How does a small helical protein hold on to the face of a β-sheet that is crowded with positive charge? The target here is a lipocalin-like domain-containing protein from Hyphomicrobiales. The patch in question mixes several arginines, a lysine and a histidine with serines, glycines and a few greasy or aromatic side chains. A binder has to answer the charge, satisfy the polar groups and still bury some hydrophobic surface.

Target sequence: MKPLIRKAAPVLLATAALAGVFMSTPSKLASASAVDGLLGSWRGGGTARYTSGSERLSCNAYYRGGGSSLGLSVICNSPTSKVHIRSNLRVSGNSVSGSWEERTYNAAGSASGSLTPGRLNIRISGTVNGSMTVNFTQSRQSVSISTTGTSLRGVSMSLSRSG

Starting binder, a 90-residue minibinder: MSEAEKIKEELVKVVEKLFKKYPEVKEKHGDRLEEYKDHDDEFFFFLMLDIYEELKKLGKDDEDVKELKRLIKEFKEVLGDDFLKQFPNL

Predicted complex (target, then binder):
Amino acid sequence: MKPLIRKAAPVLLATAALAGVFMSTPSKLASASAVDGLLGSWRGGGTARYTSGSERLSCNAYYRGGGSSLGLSVICNSPTSKVHIRSNLRVSGNSVSGSWEERTYNAAGSASGSLTPGRLNIRISGTVNGSMTVNFTQSRQSVSISTTGTSLRGVSMSLSRSG
Amino acid sequence: MSEAEKIKEELVKVVEKLFKKYPEVKEKHGDRLEEYKDHDDEFFFFLMLDIYEELKKLGKDDEDVKELKRLIKEFKEVLGDDFLKQFPNL
Repeated sequence: MKPLIRKAAPVLLATAALAGVFMSTPSKLASASAVDGLLGSWRGGGTARYTSGSERLSCNAYYRGGGSSLGLSVICNSPTSKVHIRSNLRVSGNSVSGSWEERTYNAAGSASGSLTPGRLNIRISGTVNGSMTVNFTQSRQSVSISTTGTSLRGVSMSLSRSG
Repeated sequence: MSEAEKIKEELVKVVEKLFKKYPEVKEKHGDRLEEYKDHDDEFFFFLMLDIYEELKKLGKDDEDVKELKRLIKEFKEVLGDDFLKQFPNL
């Protein structure tokens, strides 16, 4: 039986907050949040790195926001496993907080961190502890995850919009 | 065939009609429909929402759009997934 924490999925990828108005060119008033470019559907791949080797990941992600609340679902597949992450997050100013769960291995915990333009930094804790950095634009995102105390060392992913 | 699978087949049929009517929607979402038909029901549900919202953005409200909305609501209820219930009503 594989240890619950040996398989890393993309853990907490997302935040969203919309303050109700989108910032655009000077002809429009918008409350652009740093996560507006994240909303919707994404697809791509990455690598999970273990003490014993690595695996290629294929991932789909979906983000939907309303006000300062965001639902997130991510499914990643590798030759040996499937990982399904869900999260409920809030963004308040530059602060991010929320919970995460992984449904294949029954991992769960909390997330906290910060959001600056095009960059999300999160500490995750709970069944798995670690950190996550997301760099993103409106069309692409890259995710880097490090975990401690497990056979998983890290996860890297590159995603683009799928629609 | 489960109730979810029956509704999923109806969703595919109405979306294929809508793709014929609105080729711009097909261009945006057609590849995902083929991929997600056999994927997790959760991601199929998200695709149905994206298609419906695109149609609303384009101002479409014909009988097939109304049927899509109805079937999405039925699918969400049949899935019975508390996480999916938090996504907005149509």

Every structure and every binding outcome below is a computer prediction, not a measurement. Each mutant is compared with the baseline, the best design so far, and replaces it only if it is predicted to bind better.

What happens with E42W + Q86D, one mutation in helix 3 and one in helix 5?

Result: the modelled interaction gets much weaker, and the baseline stays. In the baseline, binder Glu42 hydrogen-bonds to target Ser73 and His84 and forms a salt bridge with Arg86, while Gln86 hydrogen-bonds to Asn88. The mutant has no reliable predicted placement, so its new contacts can't be read. Tryptophan has no charge to offer Arg86, which may contribute, but the pair can't be separated.

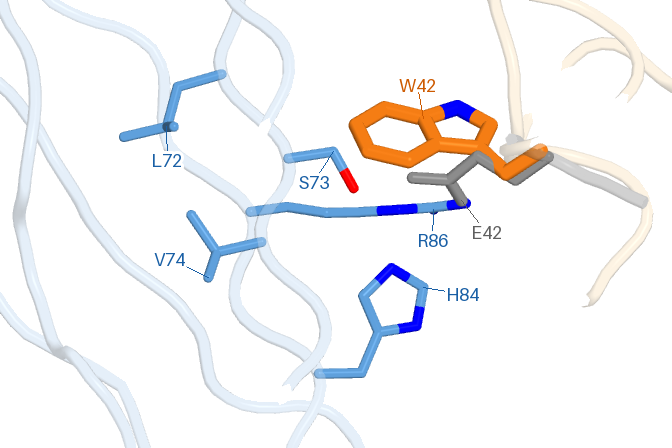
Close-up of E42W, with the old side chain in gray, the new one in orange and target residues Leu72, Ser73, Val74, His84 and Arg86 in blue. Throughout, dashed lines are the polar contacts of just the one model drawn; the text follows the consensus of the predictions, so the two can differ.

What if position 42 stays polar but loses its charge, alongside a trimmed aromatic, in E42Q + F46V (both helix 3)?

Result: this is a far poorer predicted binder and is dropped. Glu42 makes the contacts just described, and Phe46 packs against target Tyr62 and Ser73. No dependable pose emerges for the mutant. Glutamine can't form a salt bridge and valine is smaller than phenylalanine, so either loss could plausibly hurt.

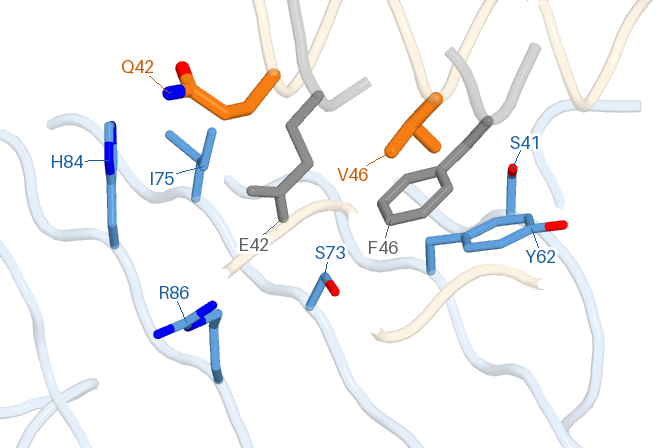
Close-up of E42Q + F46V with target residues Ser41, Tyr62, Ser73, Ile75, His84 and Arg86.

How does R32Y + E42Q fare, pairing a helix 2 mutation with the same glutamine?

Result: it is expected to be a much weaker binder, so the baseline is unchanged. Arg32 hydrogen-bonds to target Ser41 and packs on Ser162. The model can't place the mutant with confidence, which hides whatever Tyr32 might do. Two charged side chains disappear at once, a likely but unproven cause.

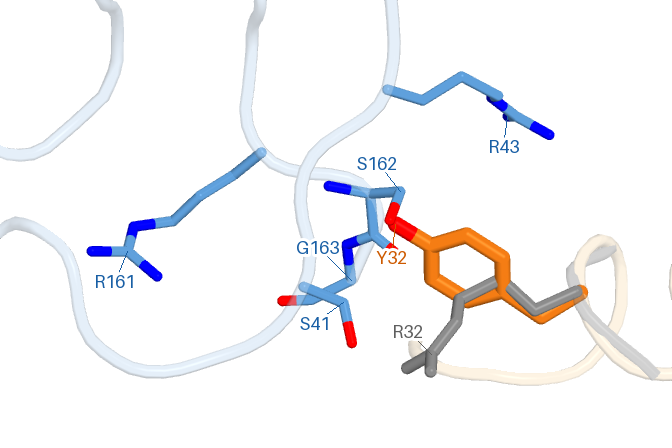
Close-up of R32Y with target residues Ser41, Arg43, Arg161, Ser162 and Gly163.

Can F46M + L49R, two mutations in helix 3, improve the fit?

Result: the predicted interaction weakens greatly, and neither mutation is kept. Phe46 packs on Tyr62 and Ser73, while Leu49 only grazes Tyr62. The mutant's position on the target is too uncertain to interpret. Adding an arginine beside an arginine-rich surface probably doesn't help, though methionine's share is unknown.

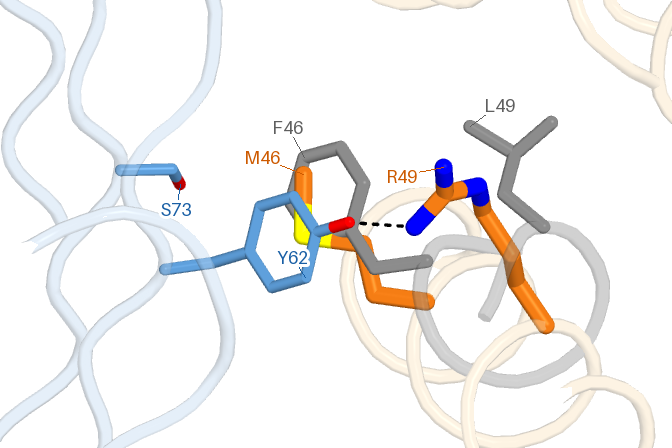
Close-up of F46M + L49R with target residues Tyr62 and Ser73.

Does it matter which positive side chain sits at position 28 in helix 2, as tested by K28R?

Result: hardly at all; predicted binding is about level, and the baseline keeps its lysine. Lys28 comes only marginally near target Gly163, whereas Arg28 packs against it. The charge is the same, and a little extra contact with a glycine seems to be worth little.

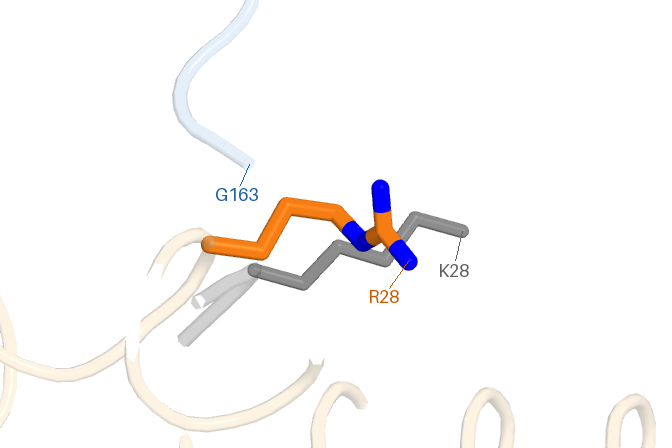
Close-up of K28R with target residue Gly163.

What does R32L + D81E do, changing helix 2 and the loop before helix 5?

Result: it is a far poorer predicted binder, and the baseline stands. Arg32 contacts Ser41 and Ser162, and Asp81 forms a salt bridge with target Arg86. No trustworthy pose is predicted. Leucine can't replace arginine's hydrogen bond, whereas glutamate keeps aspartate's charge; even so, the test doesn't separate them.

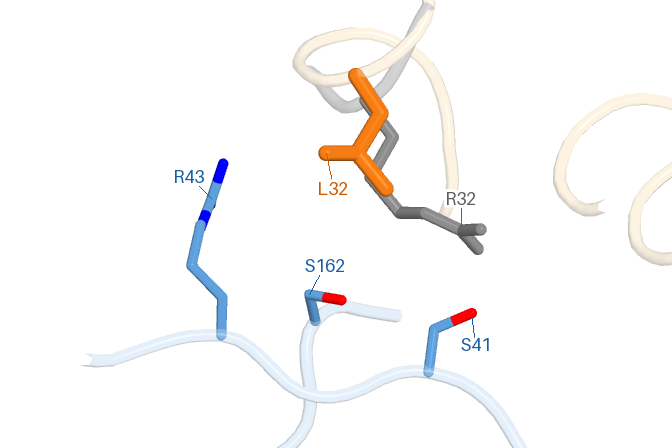
Close-up of R32L with target residues Ser41, Arg43 and Ser162.

What follows from P88F, in the loop near the binder's C-terminal end?

Result: the modelled interaction gets clearly stronger, and P88F joins the baseline. Pro88 has only slight contact with target Arg64. Phe88 packs on Tyr62, Arg64, Gly71 and Leu72. Nearby, Leu49 now packs on Arg64, although Gln86 loses its hydrogen bond to Asn88. The larger aromatic side chain likely pays for itself by covering more surface.

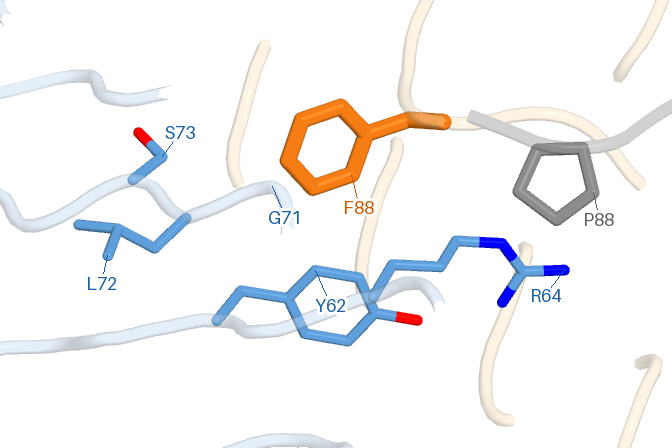
Close-up of P88F with target residues Tyr62, Arg64, Gly71, Leu72 and Ser73.

With Phe88 in place, how does F46L + L84E behave, in helices 3 and 5?

Result: it is expected to be a much weaker binder and goes no further. The whole binder shifts on the target. Leu46 still packs on Tyr62, adds Arg64 and makes a backbone hydrogen bond to Tyr62, but loses Ser73. Glu84 finds no lasting partner, where Leu84 only skimmed Arg86. Asp50 also loses its hydrogen bond to Ser41. The contacts don't show which mutation drives the shift.

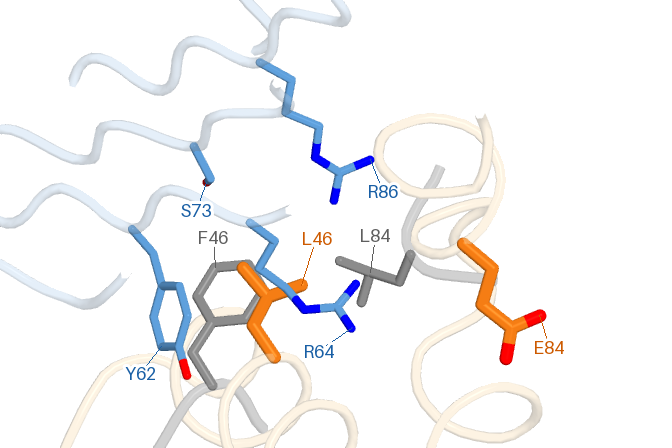
Close-up of F46L + L84E with target residues Tyr62, Arg64, Ser73 and Arg86.

Can smaller polar side chains do the work in R32N + D50S, across helices 2 and 3?

Result: predicted binding falls sharply, leaving the baseline as it was. Arg32 hydrogen-bonds to Ser41; Asp50 hydrogen-bonds to Ser41 and Tyr62 and packs on the tyrosine. The mutant's pose is unreliable. Both replacements are shorter or smaller and uncharged, so lost reach or charge may matter, but their effects can't be divided.

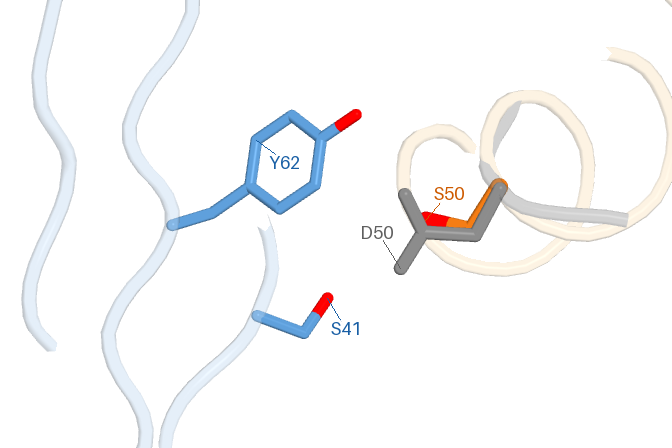
Close-up of D50S with target residues Ser41 and Tyr62.

What about reshaping two aromatic positions with F43L + F83Y, in helices 3 and 5?

Result: this is a poorer predicted binder, and both phenylalanines remain. Phe43 packs on Asn60, Ala61, Tyr62, Ser73 and Ile75; Leu43 keeps only Asn60 and Ile75. Tyr83 gains hydrogen bonds to Arg64 and Asn88 but loses its packing on Ser87. The new polar contacts evidently don't rescue the pair, perhaps because the smaller leucine covers less.

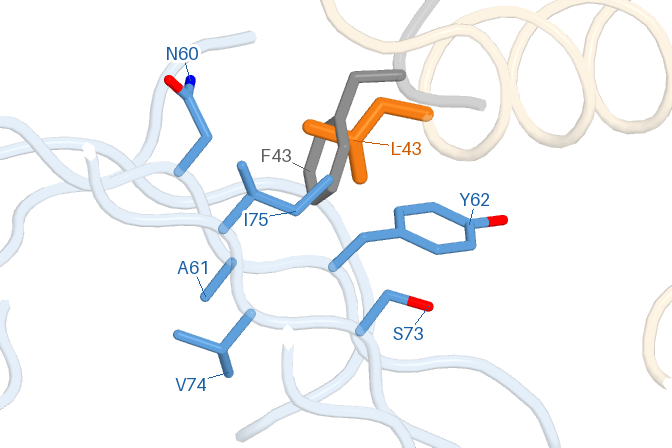
Close-up of F43L with target residues Asn60, Ala61, Tyr62, Ser73, Val74 and Ile75.

Is a greasy side chain tolerated at position 35 of helix 2, as in E35I?

Result: the mutant is expected to bind much more weakly, so Glu35 stays. Glu35 forms a salt bridge with target Arg43. With isoleucine, no confident arrangement is predicted. This mutation stands alone, so the loss belongs to it, and the likely reason is that an uncharged side chain leaves Arg43 unanswered.

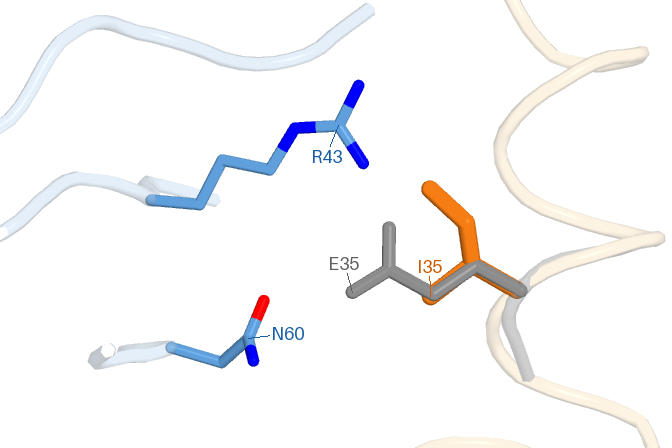
Close-up of E35I with target residues Arg43 and Asn60.

And if the charge at that position is reversed, with E35R?

Result: the modelled interaction again gets much weaker, and the baseline holds. Arg35 makes no stable contact with the target, and the salt bridge to Arg43 is gone. Arg32 also loses its hydrogen bond to Ser41, and Phe88 its packing on Tyr62. Like charges repel, which probably explains the trouble.

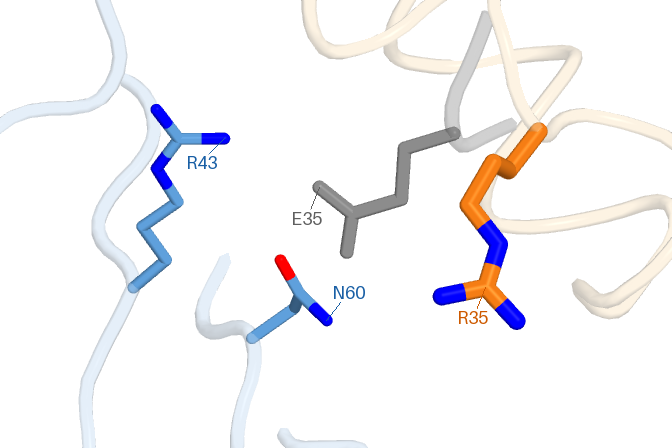
Close-up of E35R with target residues Arg43 and Asn60.

How does F87Y + F88Q do, swapping neighbours at the end of helix 5 and in the loop after it?

Result: it is a far poorer predicted binder, and neither mutation is carried forward. Phe88's packing on Tyr62, Arg64, Gly71 and Leu72 vanishes, with Gln88 making no steady contact. Tyr87 only lightly meets Arg64 and Asn88. Asp50 gains a salt bridge with Arg64, yet that doesn't compensate. Losing a large hydrophobic surface is a plausible cause.

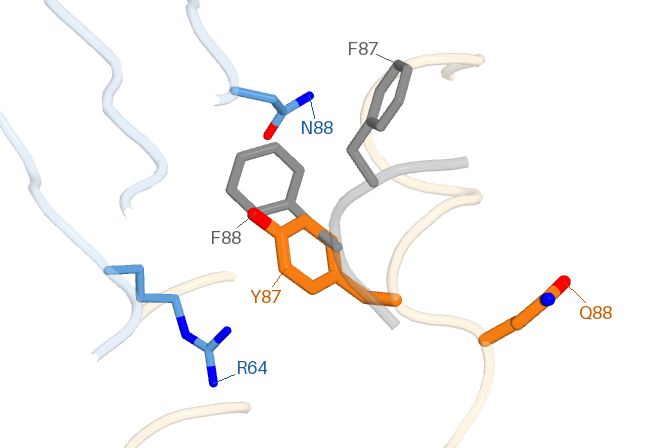
Close-up of F87Y + F88Q with target residues Arg64 and Asn88.

Does R32K, which keeps the positive charge in helix 2, preserve binding?

Result: no; the mutant is expected to be a weaker binder, and Arg32 is retained. Lys32 packs on Ser162 but lacks arginine's hydrogen bond to Ser41. Asp50 loses its own bond to that serine too. With only one mutation made, position 32 appears to need more than a positive charge.

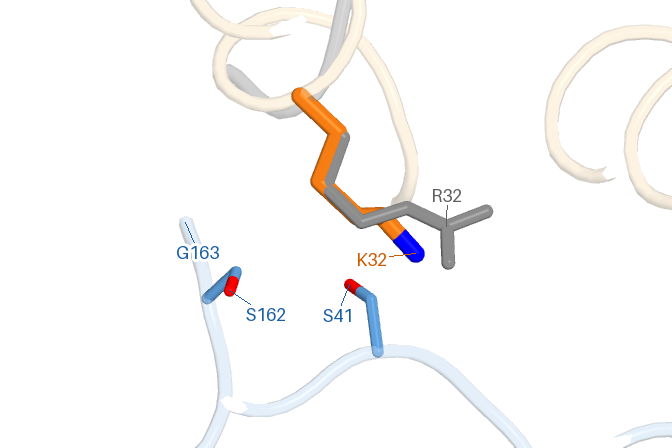
Close-up of R32K with target residues Ser41, Ser162 and Gly163.

What if two charges are neutralised together, in K28N + D81N (helix 2 and the loop before helix 5)?

Result: the predicted interaction weakens greatly, and the baseline persists. Asn28 scarcely meets Gly163, where Lys28 packed. Asn81 has only faint contact with Arg86, where Asp81 formed a salt bridge. That lost charge pairing is a reasonable suspect, though the two mutations aren't separated.

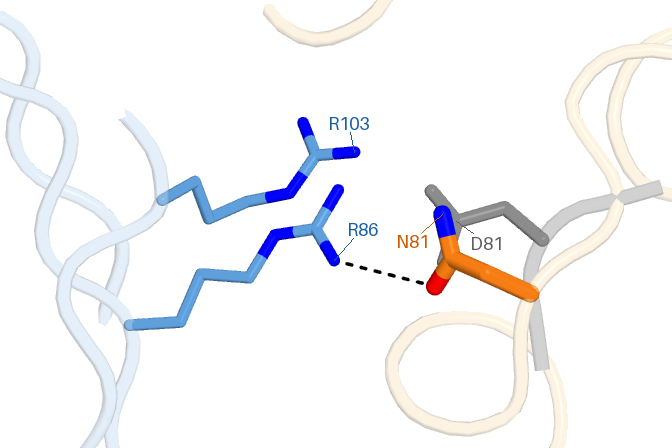
Close-up of D81N with target residues Arg86 and Arg103.

What does L49I + F83W do, in helices 3 and 5?

Result: this is a better predicted binder, by a clear margin, and both mutations enter the baseline. Phe83 packed on Arg86 and Ser87; Trp83 packs on Gly71, Leu72, Ser73 and Arg86 and hydrogen-bonds to the backbone of Ser87. Ile49 touches Arg64 less than Leu49 did. Asp81 adds a salt bridge with Arg103, while Phe88 gives up Gly71 and Leu72. Tryptophan's larger surface probably helps, but isoleucine's part is untested.

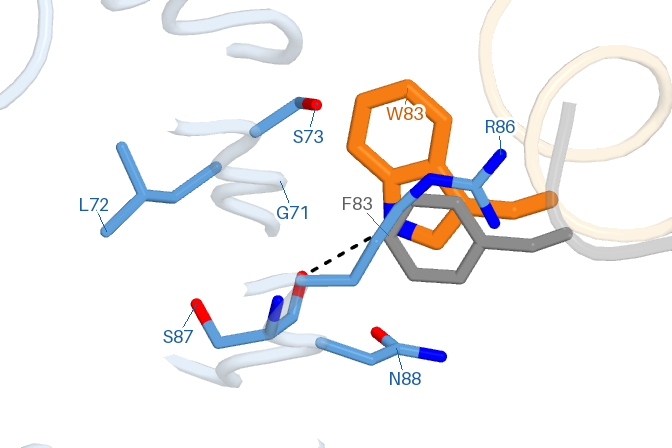
Close-up of F83W with target residues Gly71, Leu72, Ser73, Arg86, Ser87 and Asn88.

Can D81W + F87E trade a charge for an aromatic in one place and the reverse in another?

Result: the modelled interaction gets weaker, and the baseline is kept. Trp81 finds no settled contact, so the salt bridges from Asp81 to Arg86 and Arg103 are lost. Glu87 gains a salt bridge with Arg64 but gives up Phe87's packing on Leu70, Gly71 and Asn88. Glu53 loses its own salt bridge with Arg64. One new charge pair seems a poor exchange for all this.

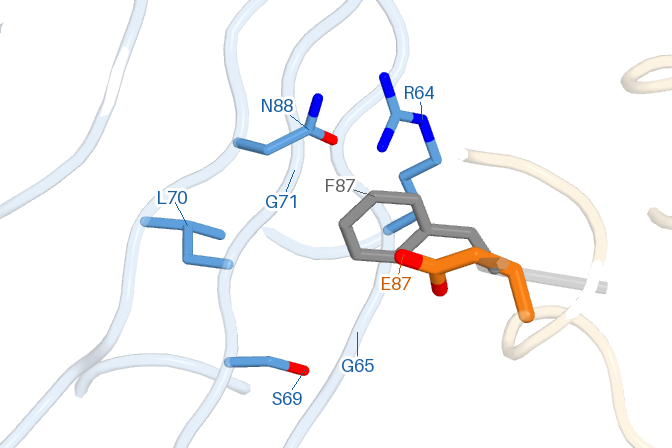
Close-up of F87E with target residues Arg64, Gly65, Ser69, Leu70, Gly71 and Asn88.

The best design therefore carries L49I + F83W + P88F, and is expected to be a much stronger binder than the starting one.

Final binder: MSEAEKIKEELVKVVEKLFKKYPEVKEKHGDRLEEYKDHDDEFFFFLMIDIYEELKKLGKDDEDVKELKRLIKEFKEVLGDDWLKQFFNL

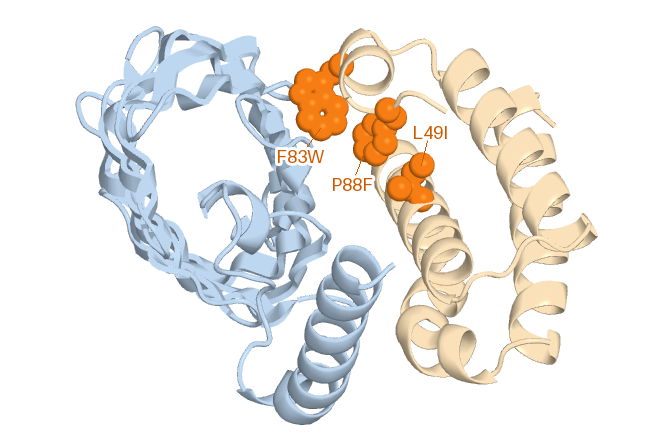
The whole final complex, with the target in pale blue, the binder in pale orange and the side chains that differ from the start as orange spheres.

What does this target want from a binder? The predictions favor acids facing its arginines. Glu35 opposite Arg43 is the clearest case, since neither a neutral nor a positive replacement works there alone. Glu42 and Asp81 look similar, opposite Arg86, but their mutations always came in pairs. Position 32 favors arginine itself: even lysine is predicted to be worse.

The predictions also favor broad aromatic side chains near Tyr62, Arg64 and the Gly71 to Ser73 stretch. Phe88 has the firmest support, because P88F was tested alone. Trp83 is promising, though it arrived with L49I. Keeping Phe43, Phe46 and Phe87 is sensible, with the caution that each was only altered alongside something else. Position 28 matters less, as lysine and arginine perform alike.

What to avoid, on this evidence, is removing or reversing the charge at position 35, or expecting a new polar contact to make up for lost packing and salt bridges.